Computed substitutions in a minibinder against a GIY-YIG nuclease family protein

The target was a GIY-YIG nuclease family protein from Hyphobacterium sp. CCMP332, possibly one domain of it: MSKRYPCIAVYMMASRKNGPIYIGVTNDLVRRVHEHQEQLRTGFTSKYNCKSLVWYEIHDLMSAAIQRERRLKHWLRYWKIELIERRNPDWRDLSETLWHN
The starting design was an 89-residue minibinder: DNMTPEEMNEKLDRIFEVLTEEEEDALAYLTQVAVDGEELLRALDALEKSLRERAASDPALAEVYDSQLKGYLEIIRRYAERAAREAAQ

This is the structural model for those sequences.
């Protein structure tokens, strides 16, 4: 059984290890990552070519995700890097596992 | 320098109570970019000027600026200064 329903998530996009980090929150992680990768809107991720999903965190409530994202956006850069590297030391694009059938 | 992420979350909750939406967005931008130290220094200078001007007539902002935000911005400034020096090499 596949879970294809929209997921509430806080997420981080990057173009390369130690590059610029974009943080967002969404109620549909798969669709939002696709939008960033296709550069369907101008903004931070299109400016810095942030097409790799390097970290994400699933939430049950949008309100909790919004608070988490708001806080994470203001964390010092090296703390964000530590979160990424704890589970993704090479900054691989995690979206490939989201699209897995 | 020895501040933990948990201590930062507590400080951020207090900071968010006194910042405008525009100031909060400007602050977030400062932690996202690592490669253009000159742009970060300019953004820092603009935000600090705005905060100091507003704090002159807003005691709650003045208190939070002095106790919470000033040190946080200093840490970011040091990173931005290093990035600017490295880019000039």
């Amino acid at each position: 059984m596949s879970k294809r329903y929209p997921c509430i998530a806080v997420y981080m996009m990057a173009s390369r290890k130690n590059g610029p980090i974009y943080i967002g929150v969404t109620n549909d992680l798969v669709r939002r990552v696709h939008e960033h990768q296709e550069q369907l809107r101008t903004g931070f991720t299109s400016k810095y070519n942030c097409k790799s999903l390097v970290w994400y965190e699933i939430h049950d409530l949008m309100s909790a995700a919004i608070q988490r994202e708001r806080r994470l956006k203001h964390w010092l850069r090296y703390w964000k890097i530590e979160l990424i590297e704890r589970r993704n030391p090479d900054w691989r694009d995690l979206s490939e596992t989201l699209w897995h059938n | 320098d020895n501040m933990t992420p948990e201590e930062m979350n507590e400080k951020l909750d207090r900071i968010f109570e006194v910042l405008t939406e525009e100031e909060e967005d400007a602050l977030a931008y400062l932690t996202q970019v690592a490669v253009d130290g000159e742009e970060l220094l300019r953004a820092l200078d603009a935000l600090e000027k705005s905060l100091r001007e507003r704090a002159a007539s807003d005691p709650a902002l003045a208190e939070v600026y002095d106790s919470q935000l000033k040190g946080y911005l200093e840490i970011i400034r040091r990173y931005a200064e290093r990035a600017a020096r490295e880019a000039a090499q």

Every structure and every judgement of binding below was computed; nothing was measured in a laboratory.

The site on the target combined helical residues (F44, Y48, Q67, R70, R71, K73, H74, R77, Y78, W79 and K80), two strand residues (Y22 and I23) and loop residues (R16, N18, G19, P20, I21, W75 and L76). It was therefore rich in positive charge, with aromatic and nonpolar patches between the basic side chains. In the starting model, the binder's first helix lay against target R70, R71, H74, W75 and W79, with D13 forming a salt bridge to R71. Its second helix ran from E24, paired with target R70, to V33, which sat against F44 and Y48. Its fourth helix added Y72, I75 and Y79 around target H74, L76 and Y78.

The first mutant carried P5A, at the start of the binder's first helix, and was predicted to bind about as well as the starting design, which remained the best design so far. P5 had packed against target W75 and W79; A5 kept only W75. Elsewhere, binder V35 gained a contact with target P20. The smaller nonpolar side chain probably still sufficed at this edge.

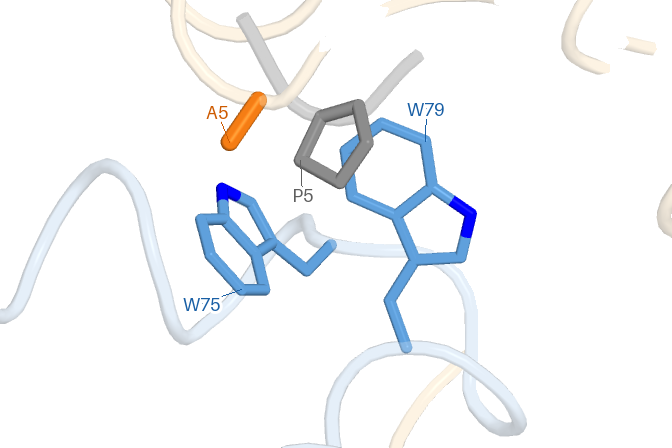
Close-up of P5A, with the old side chain in gray, the new one in orange and target residues W75 and W79 in blue. Here and below, any dashes link polar atoms that lie close in one sampled model; the text goes by what most predictions agree on, which may be fewer bonds.

Q32S, in the binder's second helix, was predicted to boost binding, and the substitution was carried forward. Q32 had paired backbone to backbone with target I21 and packed on F44. S32 kept the pairing and gave up F44, but its side chain hydrogen-bonded to the backbone of target K73 and to K80, while its own backbone reached R77. The short hydroxyl side chain probably suited this polar, basic spot. Binder contacts from E24 to R70 and from A34 to R77 were lost.

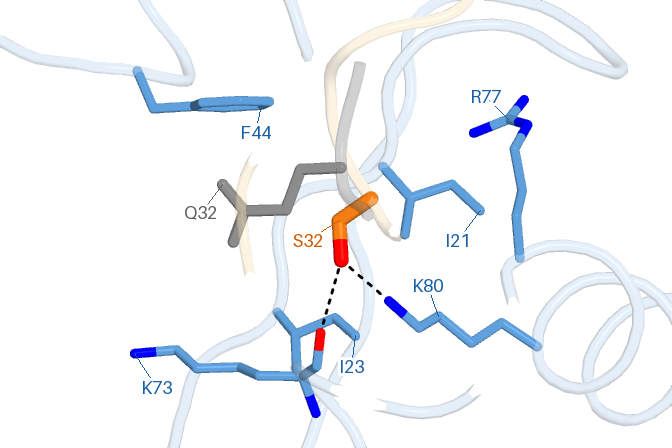
Close-up of Q32S, with target residues I21, I23, F44, K73, R77 and K80.

The mutant with T31V, next to S32, was expected to be a weaker binder, so T31 was retained. The T31 side chain had hydrogen-bonded to the backbone of target K73 and to K80. V31 lost both bonds, though its backbone still bonded to K80 and its side chain packed on H74, W75 and L76. Binder S32 also lost its side-chain bonds to K73 and K80. The extra nonpolar contact probably did not repay the lost hydrogen bonds.

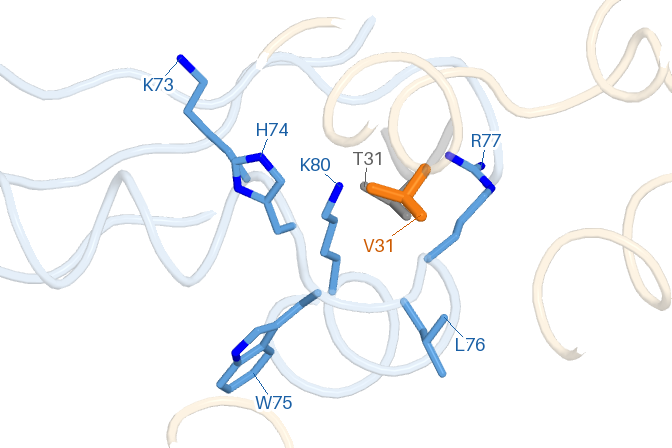
Close-up of T31V, with target residues K73, H74, W75, L76, R77 and K80.

E24Q and A28H, both in the second helix, were introduced together and were predicted to diminish binding; neither was kept. E24 had formed a salt bridge with target R70. The neutral Q24 replaced it with a hydrogen bond, while the backbone bond to H74 survived. A28 had touched K73 and H74, and H28 touched only K73. Binder T31 also lost its bond to K80. The contacts do not settle which substitution was responsible.

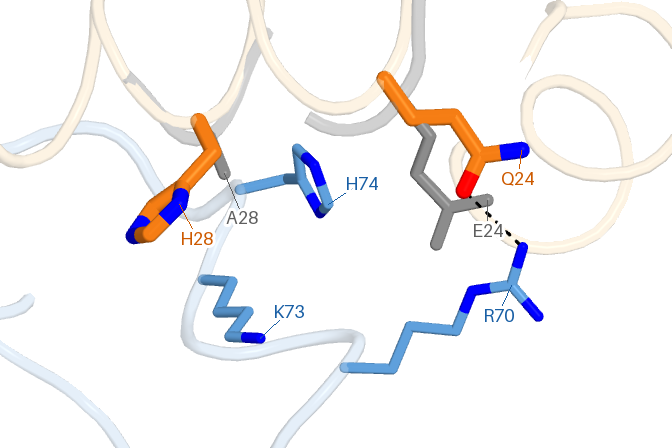
Close-up of E24Q and A28H, with target residues R70, K73 and H74.

A28Y, at that same second-helix position, was predicted to boost binding and joined the best design so far. A28 had made only small contacts with target K73 and H74. The Y28 side chain hydrogen-bonded to the backbone of I21 and I23 and packed on I23 and K73. A large aromatic side chain with a hydroxyl group could serve both the nonpolar and the polar parts of this surface, which probably explains the gain. The contact between binder E24 and target H74 was lost.

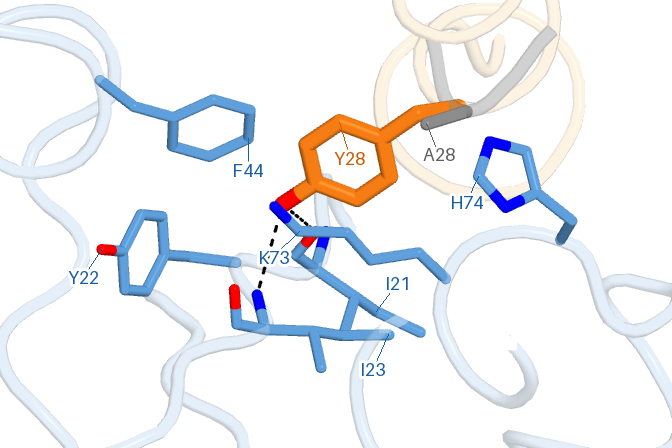
Close-up of A28Y, with target residues I21, Y22, I23, F44, K73 and H74.

F16L, near the end of the binder's first helix, was predicted to leave binding about unchanged, and F16 stayed. F16 had packed on target R70, R71 and H74. L16 kept R70 and H74, lost R71, and its backbone gained a hydrogen bond to R70. One nonpolar side chain had replaced another, and most of the packing survived, which fits the even result.

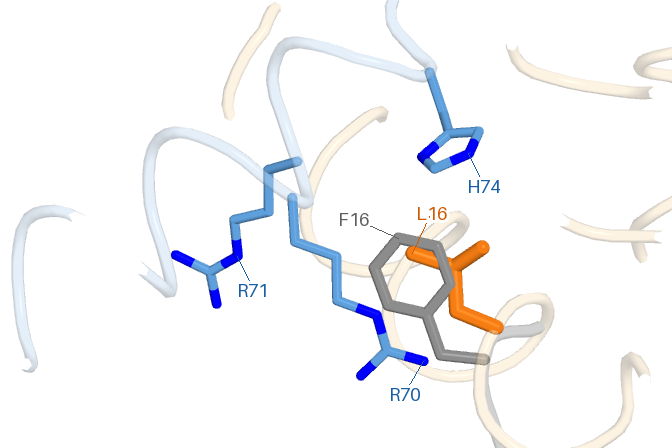
Close-up of F16L, with target residues R70, R71 and H74.

V35H, in the loop after the second helix, made a mutant expected to be a weaker binder, and V35 was kept. V35 had rested on target G19 and P20; H35 touched only P20. Several binder contacts farther away also disappeared: M8 with L76, Y28 with I23, and Y79 with R77. The more polar histidine was probably a poorer match for this glycine-proline stretch.

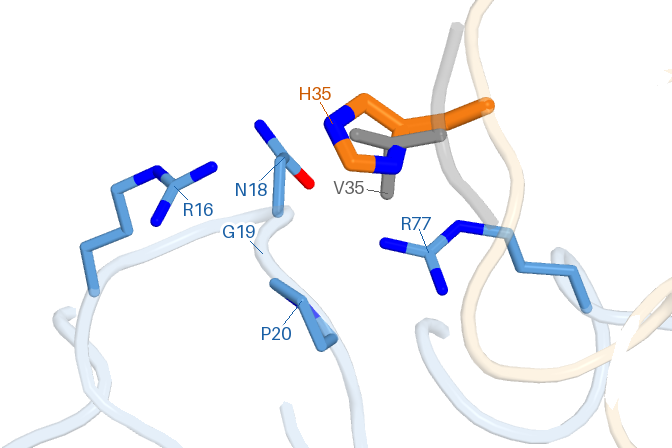
Close-up of V35H, with target residues R16, N18, G19, P20 and R77.

The double mutant L12M and F16Y, both in the first helix, was predicted to diminish binding, and the best design so far stood. L12 had packed on target R71 and H74, whereas M12 kept only H74. Y16 lost R71 but gained side-chain hydrogen bonds to H74 and to the backbone of R70. Those added bonds did not bring a predicted gain, and the pairing leaves the cause unresolved.

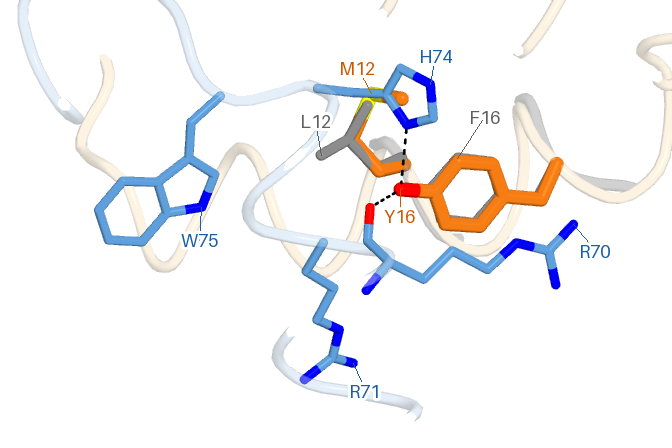
Close-up of F16Y and L12M, with target residues R70, R71, H74 and W75.

I75H, in the binder's fourth helix, had almost no predicted effect on binding and was not adopted. I75 had packed on target L76, and H75 did the same. The preserved contact is consistent with the result, even though histidine is more polar than isoleucine.

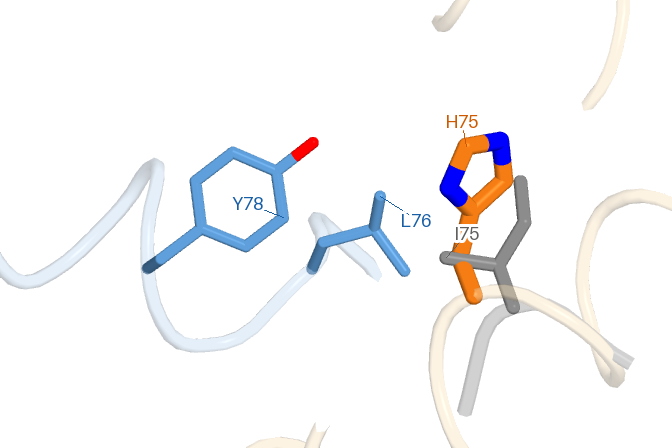
Close-up of I75H, with target residues L76 and Y78.

With L27V, in the second helix, the mutant was expected to bind about as strongly as before, and L27 remained. Both side chains packed on target H74. Valine is smaller but equally nonpolar, so it probably filled much the same role.

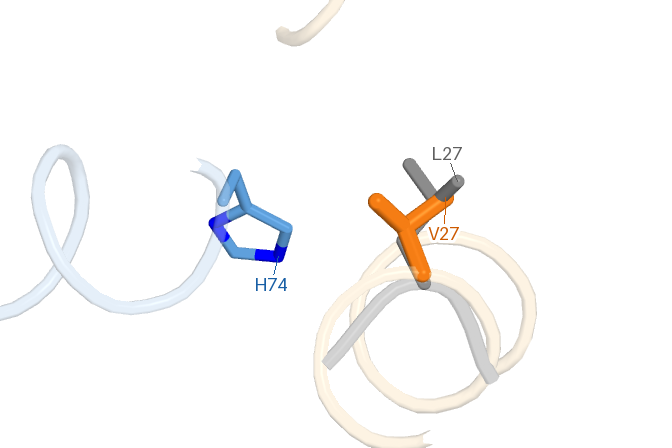
Close-up of L27V, with target residue H74.

N9W and F16Y, together in the first helix, gave a mutant expected to be a far weaker binder, and both were dropped. N9 had packed on target R71 and hydrogen-bonded to W75; W9 kept the first contact and lost the second. Y16 again exchanged packing on R71 for hydrogen bonds to H74 and the R70 backbone. Binder M3 lost W79, and L12 lost both R71 and H74. The missing bond to W75 may have contributed, but the two substitutions were not separated.

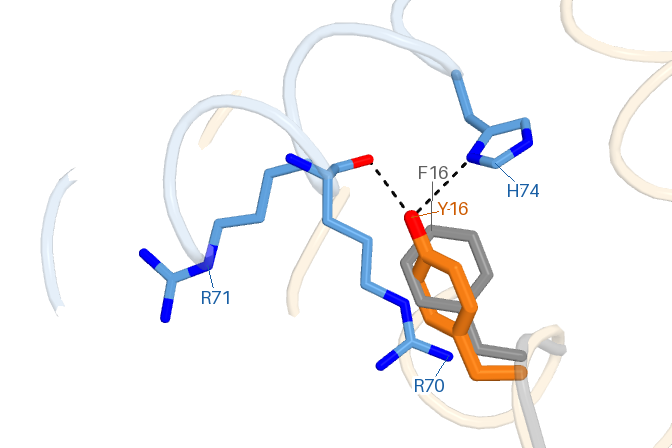
Close-up of F16Y, with target residues R70, R71 and H74.

N9S and V33Q, in the first and second helices, were predicted to diminish binding by a large margin, so the best design so far was unchanged. S9 still touched target R71 but lost the hydrogen bond to W75. V33 had packed on F44 and Y48; Q33 lost both, gaining only a backbone bond to R77. A polar side chain was probably a poor replacement beside two aromatic residues, although N9S may share the blame.

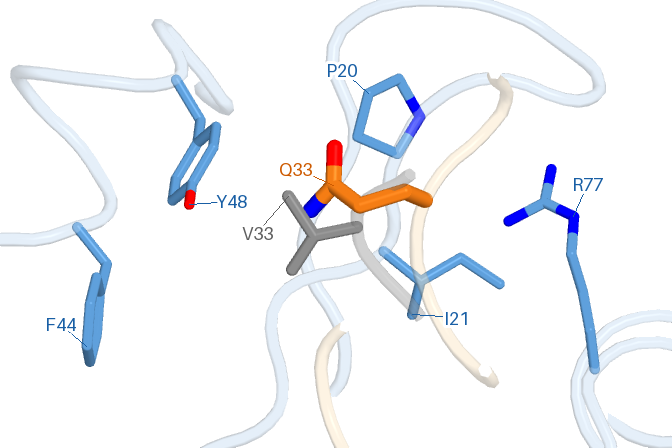
Close-up of V33Q, with target residues P20, I21, F44, Y48 and R77.

F16L and V33I, combined in one mutant, were predicted to boost binding, and both were carried forward. L16 packed on target R70 and H74 and made a backbone bond to R70, as it had when tried alone. I33 kept the contacts with F44 and Y48. Because F16L alone had made little difference, the gain probably depended on V33I, either by itself or in combination; isoleucine offers a slightly larger nonpolar surface. Binder T31 also gained packing on H74 and W75, while Y28 lost its bond to the I21 backbone.

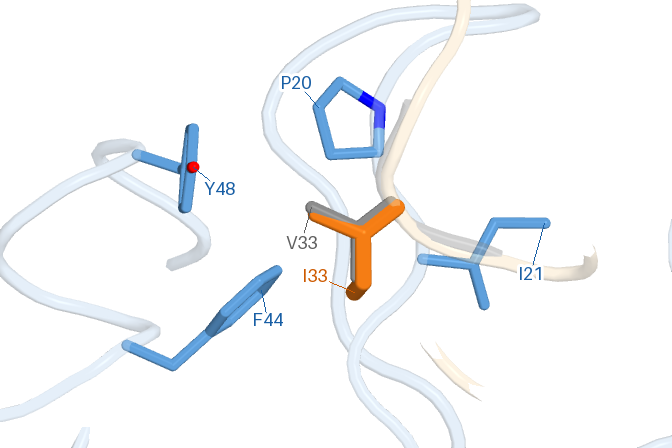
Close-up of V33I, with target residues P20, I21, F44 and Y48.

D1Q and E24Q, at the binder's first residue and in its second helix, left predicted binding about level, and neither was adopted. D1 had made only a marginal contact with target Y78, and Q1 made no steady one. Q24 lost the salt bridge to R70 but kept the backbone bond to H74. Binder M3 lost W79, and L16 lost its backbone bond to R70. The contacts do not explain why these losses had so little effect.

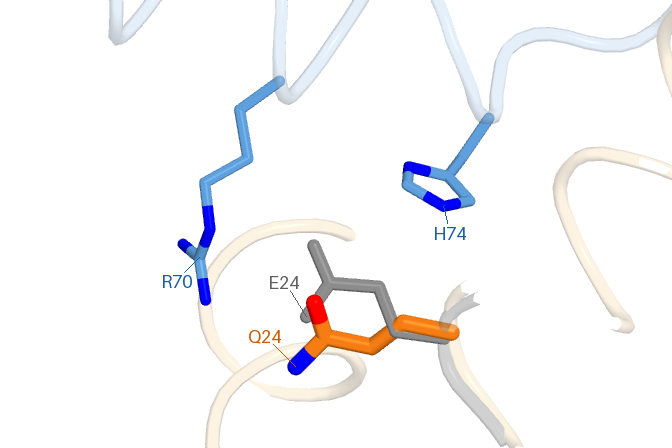
Close-up of E24Q, with target residues R70 and H74.

M8I, in the first helix, was predicted to change binding hardly at all, and M8 stayed. M8 had packed on target W79; I8 packed on both W75 and W79. Binder L12 gained W75, but M3 lost W79. Exchanging one nonpolar side chain for another probably preserved the character of the contact.

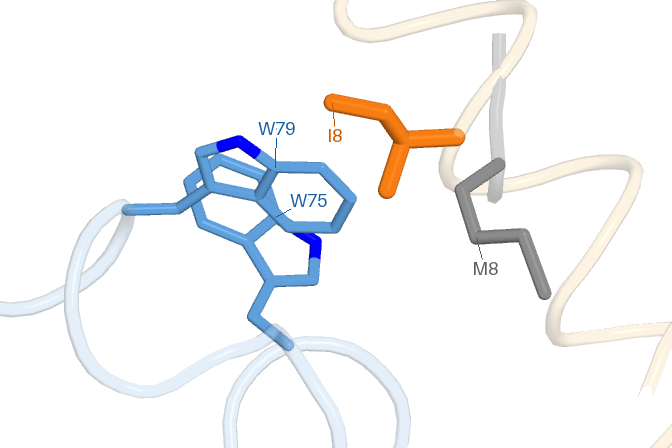
Close-up of M8I, with target residues W75 and W79.

P5Q, at the position where alanine had been tried, was likewise expected to bind about as well as the best design so far, and P5 was retained. P5 and Q5 both packed on target W75 and W79. Binder M8 gained W75 and L76, and L12 gained W75, while Y72 lost W79. The preserved contacts at position 5 fit the small effect.

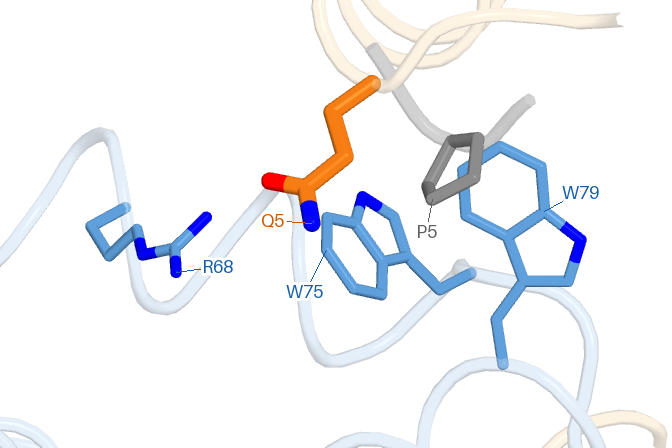
Close-up of P5Q, with target residues R68, W75 and W79.

The best design overall was the mutant carrying F16L, A28Y, Q32S and V33I, which was expected to be a far stronger binder than the starting design: DNMTPEEMNEKLDRILEVLTEEEEDALYYLTSIAVDGEELLRALDALEKSLRERAASDPALAEVYDSQLKGYLEIIRRYAERAAREAAQ

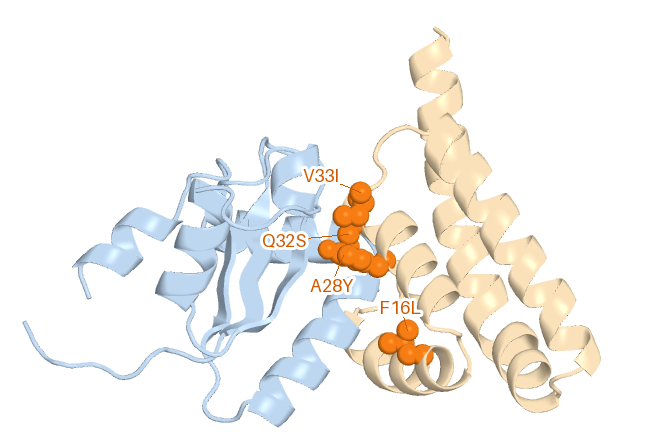
The whole final complex, with the target in pale blue, the binder in pale orange and the side chains that differ from the start as orange spheres.

The predictions favored a second binder helix that matched its side chains to a varied surface. Position 28 favored tyrosine, which packed on target I23 and K73 and hydrogen-bonded to nearby strand backbone. Positions 31 and 32 favored small hydroxyl side chains, threonine and serine, bonding to the K73 backbone and K80; valine at 31 was unfavorable. Position 33 appeared to need a branched nonpolar side chain against F44 and Y48. Glutamine there is best avoided, though it was tested only alongside N9S. In the following loop, valine at 35 was favored over histidine beside G19 and P20.

On the first helix, keeping N9 was the safer choice: tryptophan and serine both lost its bond to target W75 and appeared in much weaker predicted binders, each with a second substitution. Position 16 accepted phenylalanine or leucine against R70 and H74. Tyrosine there occurred only in weaker double mutants, so caution is warranted, not a firm rule. Methionine at 12 carries similar doubt.

Acidic side chains suit the basic patch in principle, and D13 kept its salt bridge with R71 but was never varied. E24 paired with R70, yet glutamine there gave mixed results in combinations, so that charge was not shown to be essential. Positions 5, 8, 27 and 75 tolerated the replacements tried, making them less promising places to seek a large predicted gain through similar changes.